Researcher: The target is 6-carboxy-5,6,7,8-tetrahydropterin synthase from Gemmatimonadota, possibly a single domain of it: MAVSKEYLSFSAAHFITLAGHQCESLHGHNYRVGVTVAGGVDPECAFVVDFAVLKKILRPYVQAVDHRVILPTENPKLVLREEGDRLVVDYLSKERFVFPRSNCALLPITNTTAEMIAEYLAHRVREDLVKEGLSHLDELEIEIEESAGQSGYYRLRI

The starting binder is a nanobody: QVQLQESGGGLVQAGGSLRLSCTASGRTFLIQSMGWFRQAPGKEREFVATVTWFGRRTDYADSVKGRFTISRDNAKNTVYLQMNSLKPEDTAVYYCAASKQAGVKGENWYDYWGQGTQVTVSS

A model of the two together, with the target as the first chain:
Amino acid sequence: MAVSKEYLSFSAAHFITLAGHQCESLHGHNYRVGVTVAGGVDPECAFVVDFAVLKKILRPYVQAVDHRVILPTENPKLVLREEGDRLVVDYLSKERFVFPRSNCALLPITNTTAEMIAEYLAHRVREDLVKEGLSHLDELEIEIEESAGQSGYYRLRI
Amino acid sequence: QVQLQESGGGLVQAGGSLRLSCTASGRTFLIQSMGWFRQAPGKEREFVATVTWFGRRTDYADSVKGRFTISRDNAKNTVYLQMNSLKPEDTAVYYCAASKQAGVKGENWYDYWGQGTQVTVSS
Repeated sequence: MAVSKEYLSFSAAHFITLAGHQCESLHGHNYRVGVTVAGGVDPECAFVVDFAVLKKILRPYVQAVDHRVILPTENPKLVLREEGDRLVVDYLSKERFVFPRSNCALLPITNTTAEMIAEYLAHRVREDLVKEGLSHLDELEIEIEESAGQSGYYRLRI
Repeated sequence: QVQLQESGGGLVQAGGSLRLSCTASGRTFLIQSMGWFRQAPGKEREFVATVTWFGRRTDYADSVKGRFTISRDNAKNTVYLQMNSLKPEDTAVYYCAASKQAGVKGENWYDYWGQGTQVTVSS
């Protein structure tokens, strides 16, 4: 069937926890977000989904993480402690980072890998596509590119 | 712009139960967490319970653990607070709140607030 695709970008800092006792230093990427939707062509408009609709759906999620530190709330090795207007990040019971509250974007994911960020966005975008009443859609794929050739993907049926 | 509407408050005898509801409307796609706070007369507003919108994390204030249960129905944009074994010290105005951040408990992380609903527990 036919495909509609759209891209947005954002800049964010993050780190991931690794096997054993390894945790990355804080660093950042200029991410590119790719959204691909496949399905039947709308009989009136002759395209799968209007690019303006995809951009409208995606933009708030991108803005929510843009220029922020992305933090995973479901990571078993991290404790995120609220201290007034600061967030303290403990790794394996030791203080590792402290951030101003306004700099944080807390996502309900286990690690801030490109694939897990893609999975988060895919579920949010699918819900919004359903709310838009787009019943001819079959499949959604999110790509999160953190550098050239380094991408995570998540695909789900609509 | 998110609007929150609480319901279910009222008068109940000690040992009784109440269920509060809070329905969100407007730009609800911004919500990552919903929760409940309460304020007794002359006291600071305090955290009661929170639940993540996408995920299974719930958190409770120590004073309500084991007695209160928070749950959500995403299809209805609604969260519930089941309050069991109520005590006179649970008497307060209960506020629904929503946050753009997941898993937060401090009130300064909550962006949207309801008008509150009164819960009174008589002895």

Where do they meet?

Modeller: The nanobody's CDR3 loop lies along target strands carrying E82, L87 and L106, CDR1 meets helices bearing P60, Y120 and R124, and CDR2 reaches the target loop at T73. Numbering runs sequentially along each chain and follows no antibody scheme. All structures and binding effects here are computed, with no experimental measurement behind them.

Researcher: What does Q101→N in CDR3 do?

Modeller: It ranks higher and becomes the running best. Glutamine hydrogen-bonds to the backbone of target C104 and L106. The shorter asparagine gives up the C104 bond but still bonds to and rests against L106. It may fit the strand more comfortably, though the contacts alone don't explain the gain.

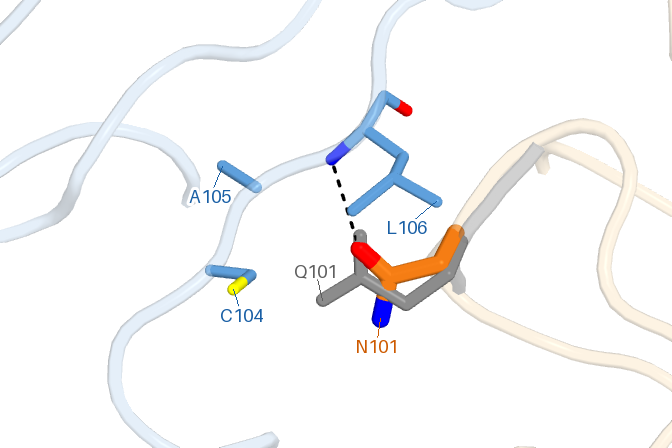
Q101→N beside target C104, A105 and L106, with the old side chain gray, the new one orange and target residues blue. In every panel, a dashed line is a polar contact in that particular model; some don't hold up in repeat predictions, and the text doesn't count them.

Researcher: And R57→K + K105→R + W109→R, across CDR2 and CDR3?

Modeller: That variant ranks far lower, with no reliable binding arrangement. In the running best, binder R57 bonds to the target's T73 backbone and forms a salt bridge with E74, while K105 bonds to target E82 through its backbone. Binder W109 hydrogen-bonds to E82 and nestles among target E82, L87, R101, C104 and L106. Putting a positive charge in that ring's place, beside R101, is a plausible cause, but the edits aren't separated.

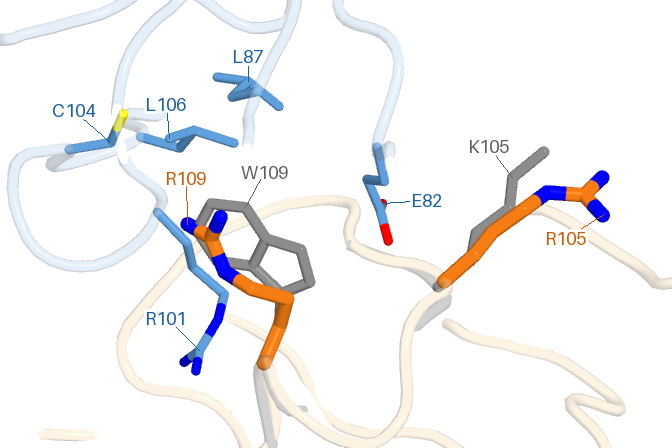
W109→R and K105→R overlaid on the earlier pose, with target E82, L87, R101, C104 and L106.

Researcher: What about R57→Y + K105→R + W109→G?

Modeller: It also ranks far lower and cannot be placed with confidence. Tyrosine lacks the charge to pair with target E74, and glycine offers no side chain to cover L87 and L106. Either loss could matter, as could the shared K105→R.

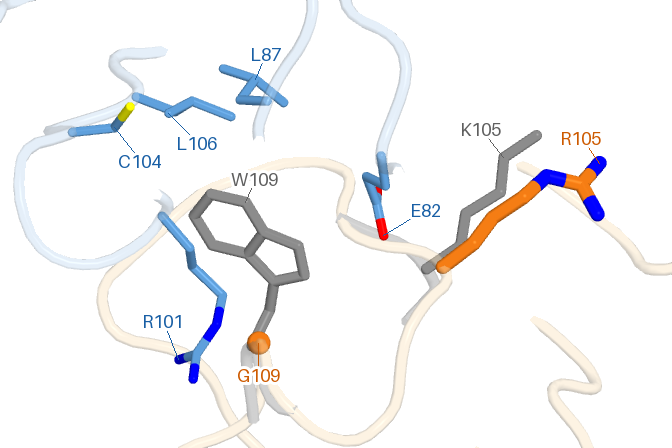
W109→G and K105→R on the earlier pose, near target E82, L87, R101 and L106.

Researcher: How does F29→Y + A102→W + G106→E fare?

Modeller: It is predicted to destabilize the complex greatly, leaving the pose uncertain. Beforehand, F29 in CDR1 rests on target P60. In CDR3, A102 pairs backbone to backbone with target L106 and fits against L107 and P108, while the G106 backbone bonds to target E82. Tryptophan may crowd the alanine's space, and glutamate may repel E82.

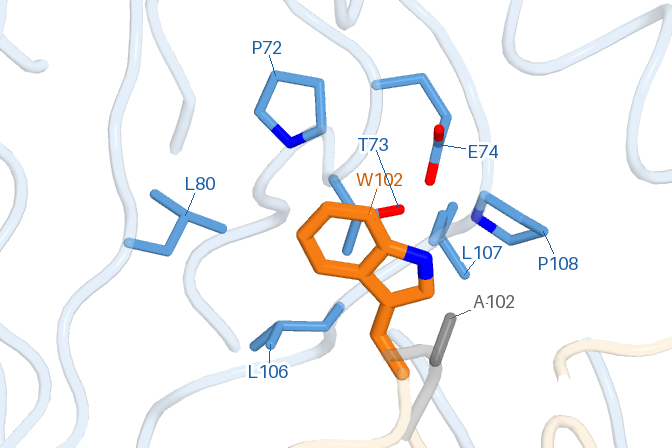
A102→W superimposed on the earlier pose, among target T73, E74, L106, L107 and P108.

Researcher: What happens with W53→Y in CDR2?

Modeller: This ranks higher and is carried forward. Tryptophan lies against target R124 and hydrogen-bonds to E127. Tyrosine keeps both interactions and also packs against E127, while binder L30 gains contact with target P60. The smaller, hydroxyl-tipped ring may sit better on this charged helix face.

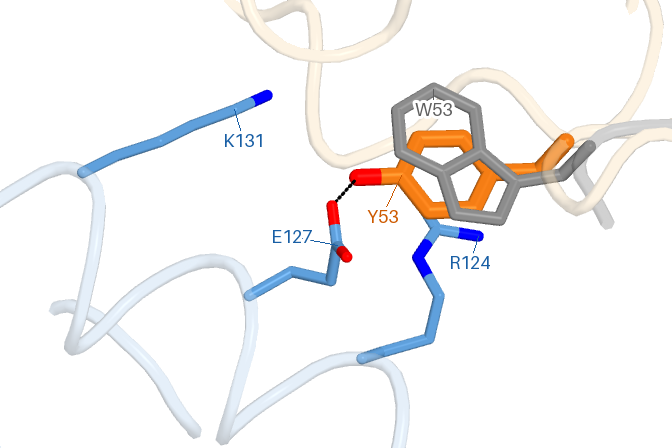
W53→Y beside target R124, E127 and K131.

Researcher: And Y53→L at the same position?

Modeller: Leucine ranks far lower, and no dependable pose emerges. It has neither a flat ring to lay against target R124 nor a polar group for E127, which suggests that hydrophobic bulk alone is insufficient here.

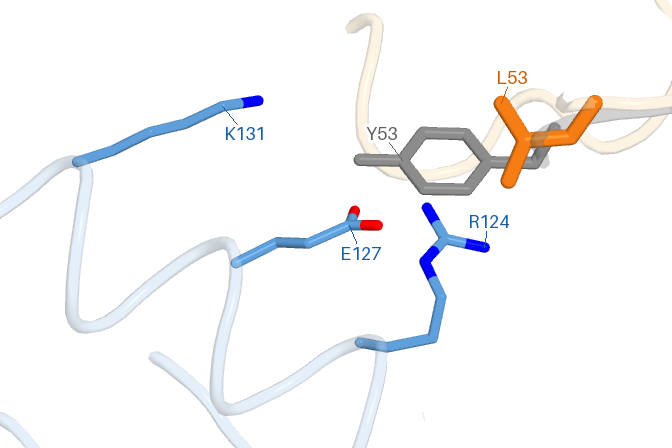
Y53→L with target R124, E127 and K131.

Researcher: What about T28→L + Y53→F + F54→L?

Modeller: Together they are predicted to destabilize the complex substantially. Binder residue 28 in CDR1 only grazes target R124 either way. F53 retains the packing against R124 and E127 but loses the E127 hydrogen bond. Next door, F54 covers target H123 and R124, whereas leucine finds no lasting contact. Either CDR2 loss could contribute.

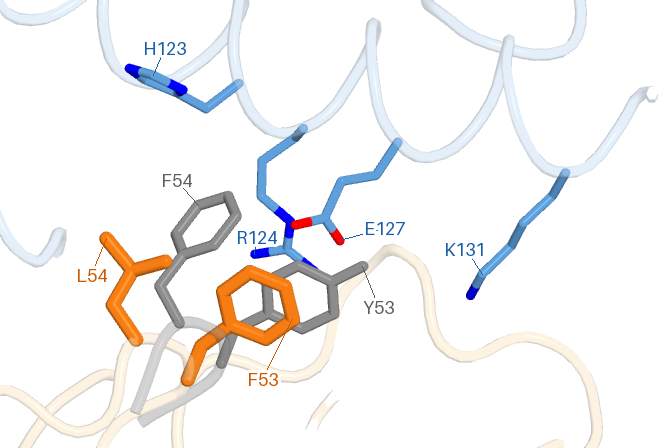
Y53→F and F54→L near target H123, R124, E127 and K131.

Researcher: Back in CDR3, what comes of N101→G + G103→Q?

Modeller: The pair ranks far lower, without a trustworthy pose. Glycine removes the amide that bonds to the target's L106 backbone, and glutamine adds bulk where binder G103 just brushes target E82. Moving a glycine may also change the loop's preferred shape.

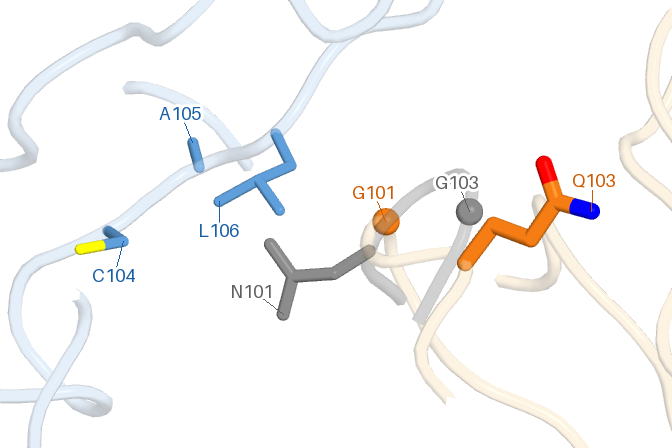
N101→G and G103→Q laid over the earlier pose, with target C104, A105 and L106.

Researcher: And N108→G alone?

Modeller: It ranks about level, so the running best keeps asparagine. This CDR3 residue loses its bond to the target's G84 backbone and its packing against R101, but its own backbone still bonds to target R101. The asparagine side chain seems to add little overall.

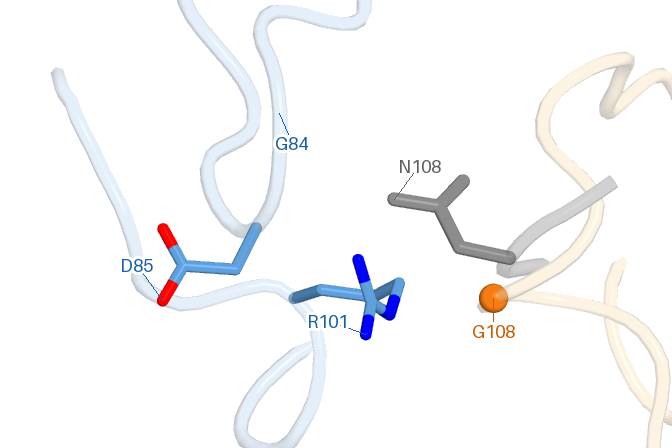
N108→G near target G84, D85 and R101.

Researcher: How about F54→L + G106→E?

Modeller: A large destabilization is predicted, and the binder's placement is unresolved. The edits remove the ring lying on target H123 and R124 and bring an acid near target E82. Each has appeared in another much lower-ranking variant, but neither appears alone, so their shares are unclear.

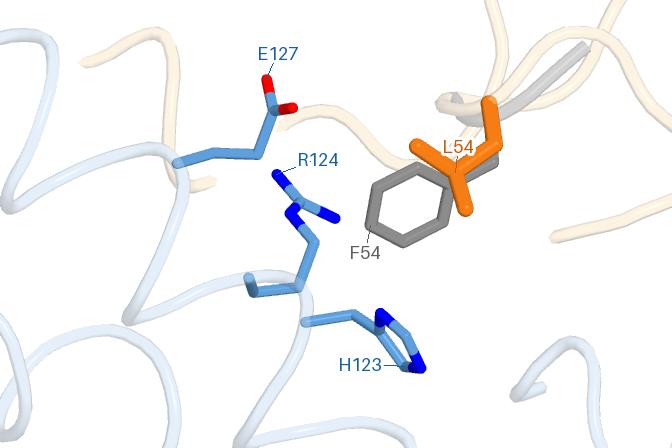
F54→L on the earlier pose, beside target H123, R124 and E127.

Researcher: What does F29→L + Y53→W give?

Modeller: It ranks lower. Binder L29 keeps the backbone bond to target R124 but leans on D128 instead of P60. The restored tryptophan makes no consistent contact this time, and binder N108 loses its bond to target G84. The loops' positions appear to be interdependent.

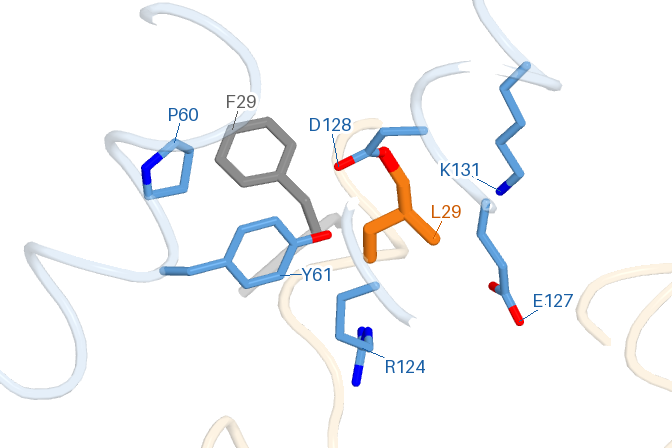
F29→L among target P60, Y61, R124 and D128.

Researcher: And F29→T + L30→Q in CDR1?

Modeller: These are predicted to stabilize the complex, and both join the running best. Threonine preserves the contact with target P60 and the backbone bond to R124, so a ring seems unnecessary there. Glutamine touches P60 as leucine does and adds a hydrogen bond to its backbone. That bond may help, although the gain belongs to the pair.

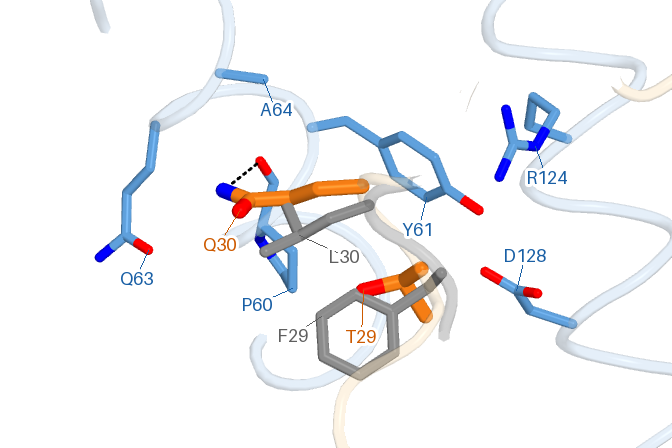
F29→T and L30→Q with target P60, Y61, A64 and R124.

Researcher: What about G103→P + V104→T + G106→S?

Modeller: This variant ranks far lower and yields no convincing pose. All the original CDR3 residues lie by target E82: G103 skims it, V104 presses against it and G106 bonds to it through the backbone. Replacing the glycines may restrict the turn, while threonine makes a nonpolar contact more polar.

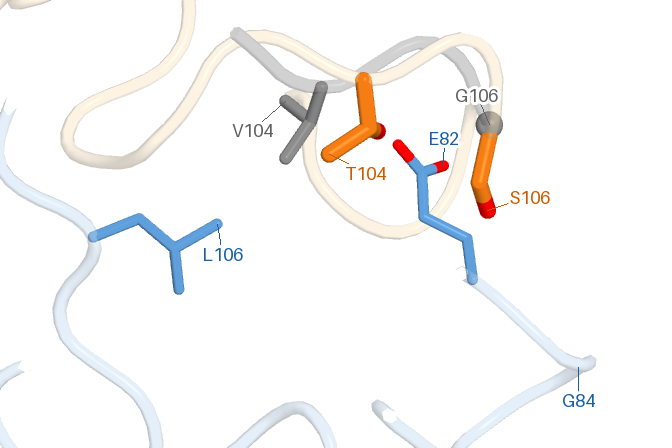
V104→T and G106→S overlaid on the earlier pose, with target E82, G84 and L106.

Researcher: How does Q30→P + Q32→E + N108→S compare?

Modeller: It ranks higher, and all three edits are kept. In CDR1, proline gives up the bond to target P60 but packs against both P60 and Y61, and binder T29 also reaches Y61. E32 retains the hydrogen bond and packing with target Y120, gains contact with target P108, and turns a hydrogen bond with R124 into a salt bridge. In CDR3, serine trades bonds to target G84 and D85 for a side-chain bond to target R101. The new charge pair is an appealing explanation, but no edit is isolated.

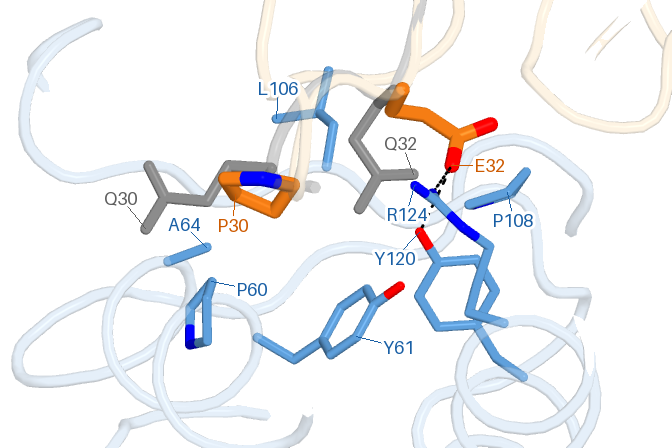
Q32→E and Q30→P among target P60, Y61, P108, Y120 and R124.

Researcher: What follows from F54→N + N101→W?

Modeller: They are predicted to destabilize the complex severely. The binder shifts, with N54 no longer holding target H123, R124 or E127, and W101 leaving L106 for a glancing contact with target R157. Binder T29 loses target P60 and Y61, and R57 loses its bond to T73. Tryptophan may be too large beside the strand, and the missing ring at 54 may compound that.

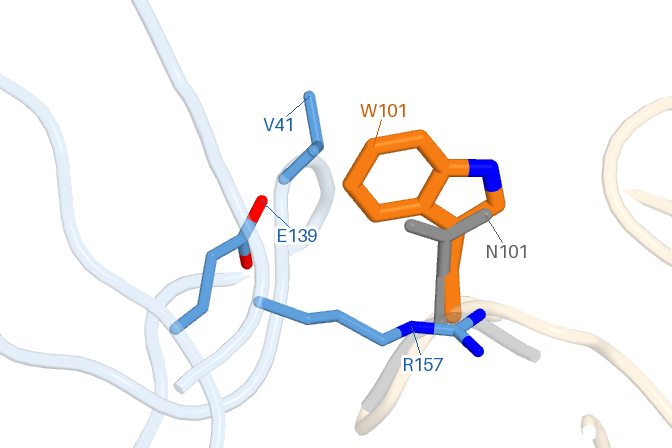
N101→W with the old binder laid onto the new pose, near target V41, E139 and R157.

Researcher: And Y53→R?

Modeller: Arginine ranks far lower. It still lies against target R124 and forms a salt bridge with E127, but it brings positive charge close to R124 and K131. Repulsion plausibly outweighs the bridge. Binder T29 also loses target P60, I31 its backbone bond to R124, and F54 its contact with H123.

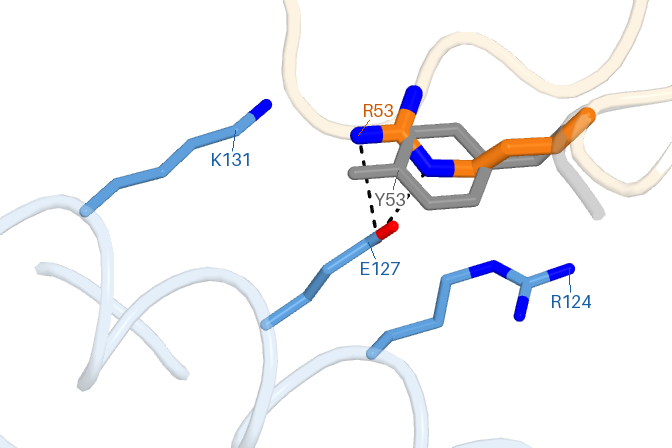
Y53→R beside target R124, E127 and K131.

Researcher: What about Y53→F + S108→Y?

Modeller: It ranks lower, so the running best stands. Phenylalanine hardly reaches target R124, where tyrosine packs. Y108 keeps the backbone bond and packing with target R101 but loses serine's side-chain bond. Binder F54 moves from target R124 and E127 to P108 and Y120. In the framework, R72 gains a salt bridge with target E127, while N74 loses its backbone bond to K131. The new contacts apparently don't offset the losses.

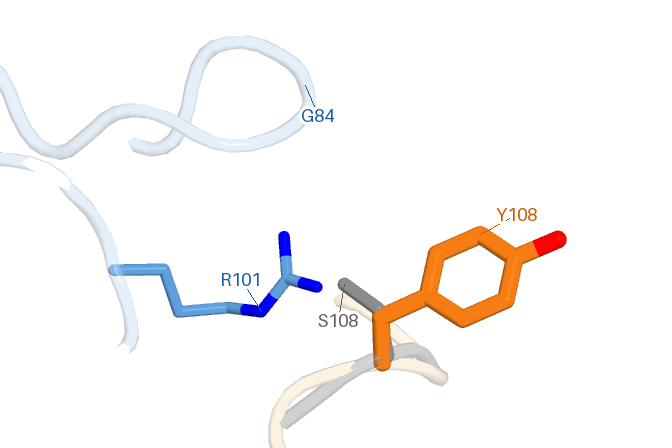
S108→Y near target G84 and R101.

Researcher: Which design is best overall?

Modeller: The one carrying F29→T + L30→P + Q32→E + W53→Y + Q101→N + N108→S, which ranks far higher than the start and has a confidently predicted interface: QVQLQESGGGLVQAGGSLRLSCTASGRTTPIESMGWFRQAPGKEREFVATVTYFGRRTDYADSVKGRFTISRDNAKNTVYLQMNSLKPEDTAVYYCAASKNAGVKGESWYDYWGQGTQVTVSS

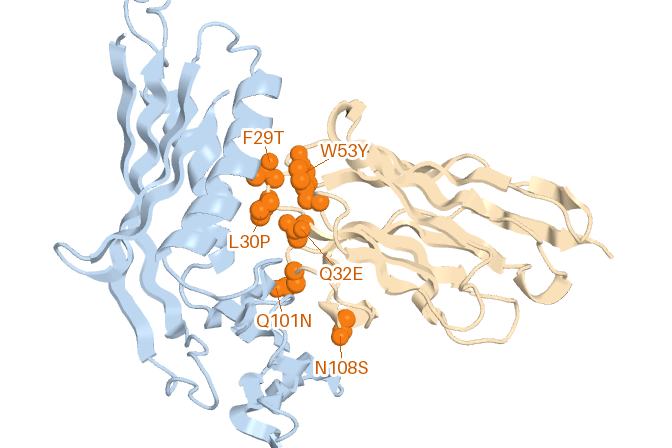
The whole final complex, with the target pale blue, the binder pale orange and side chains that differ from the start as orange spheres.

Researcher: So what does this target want from a binder?

Modeller: Along the target helix from Y120 to K131, the predictions favor tyrosine at binder position 53, an aromatic ring at 54 and an acid at 32 facing R124. Compact residues at 29 and 30 suit target P60 and Y61. Along the strands, they favor a short amide at binder 101 and a small residue at 102 beside target L106, with tryptophan at 109 over target L87 and R101. Binder R57 pairs with target E74, and position 108 accepts small side chains.

The predictions argue against leucine or positive charge at 53, bulk at 101 or 102, removing the rings at 54 and 109, and replacing the CDR3 glycines near target E82. The preferences for Y53 and N101 rest on single edits, while most others are inferred from combined ones.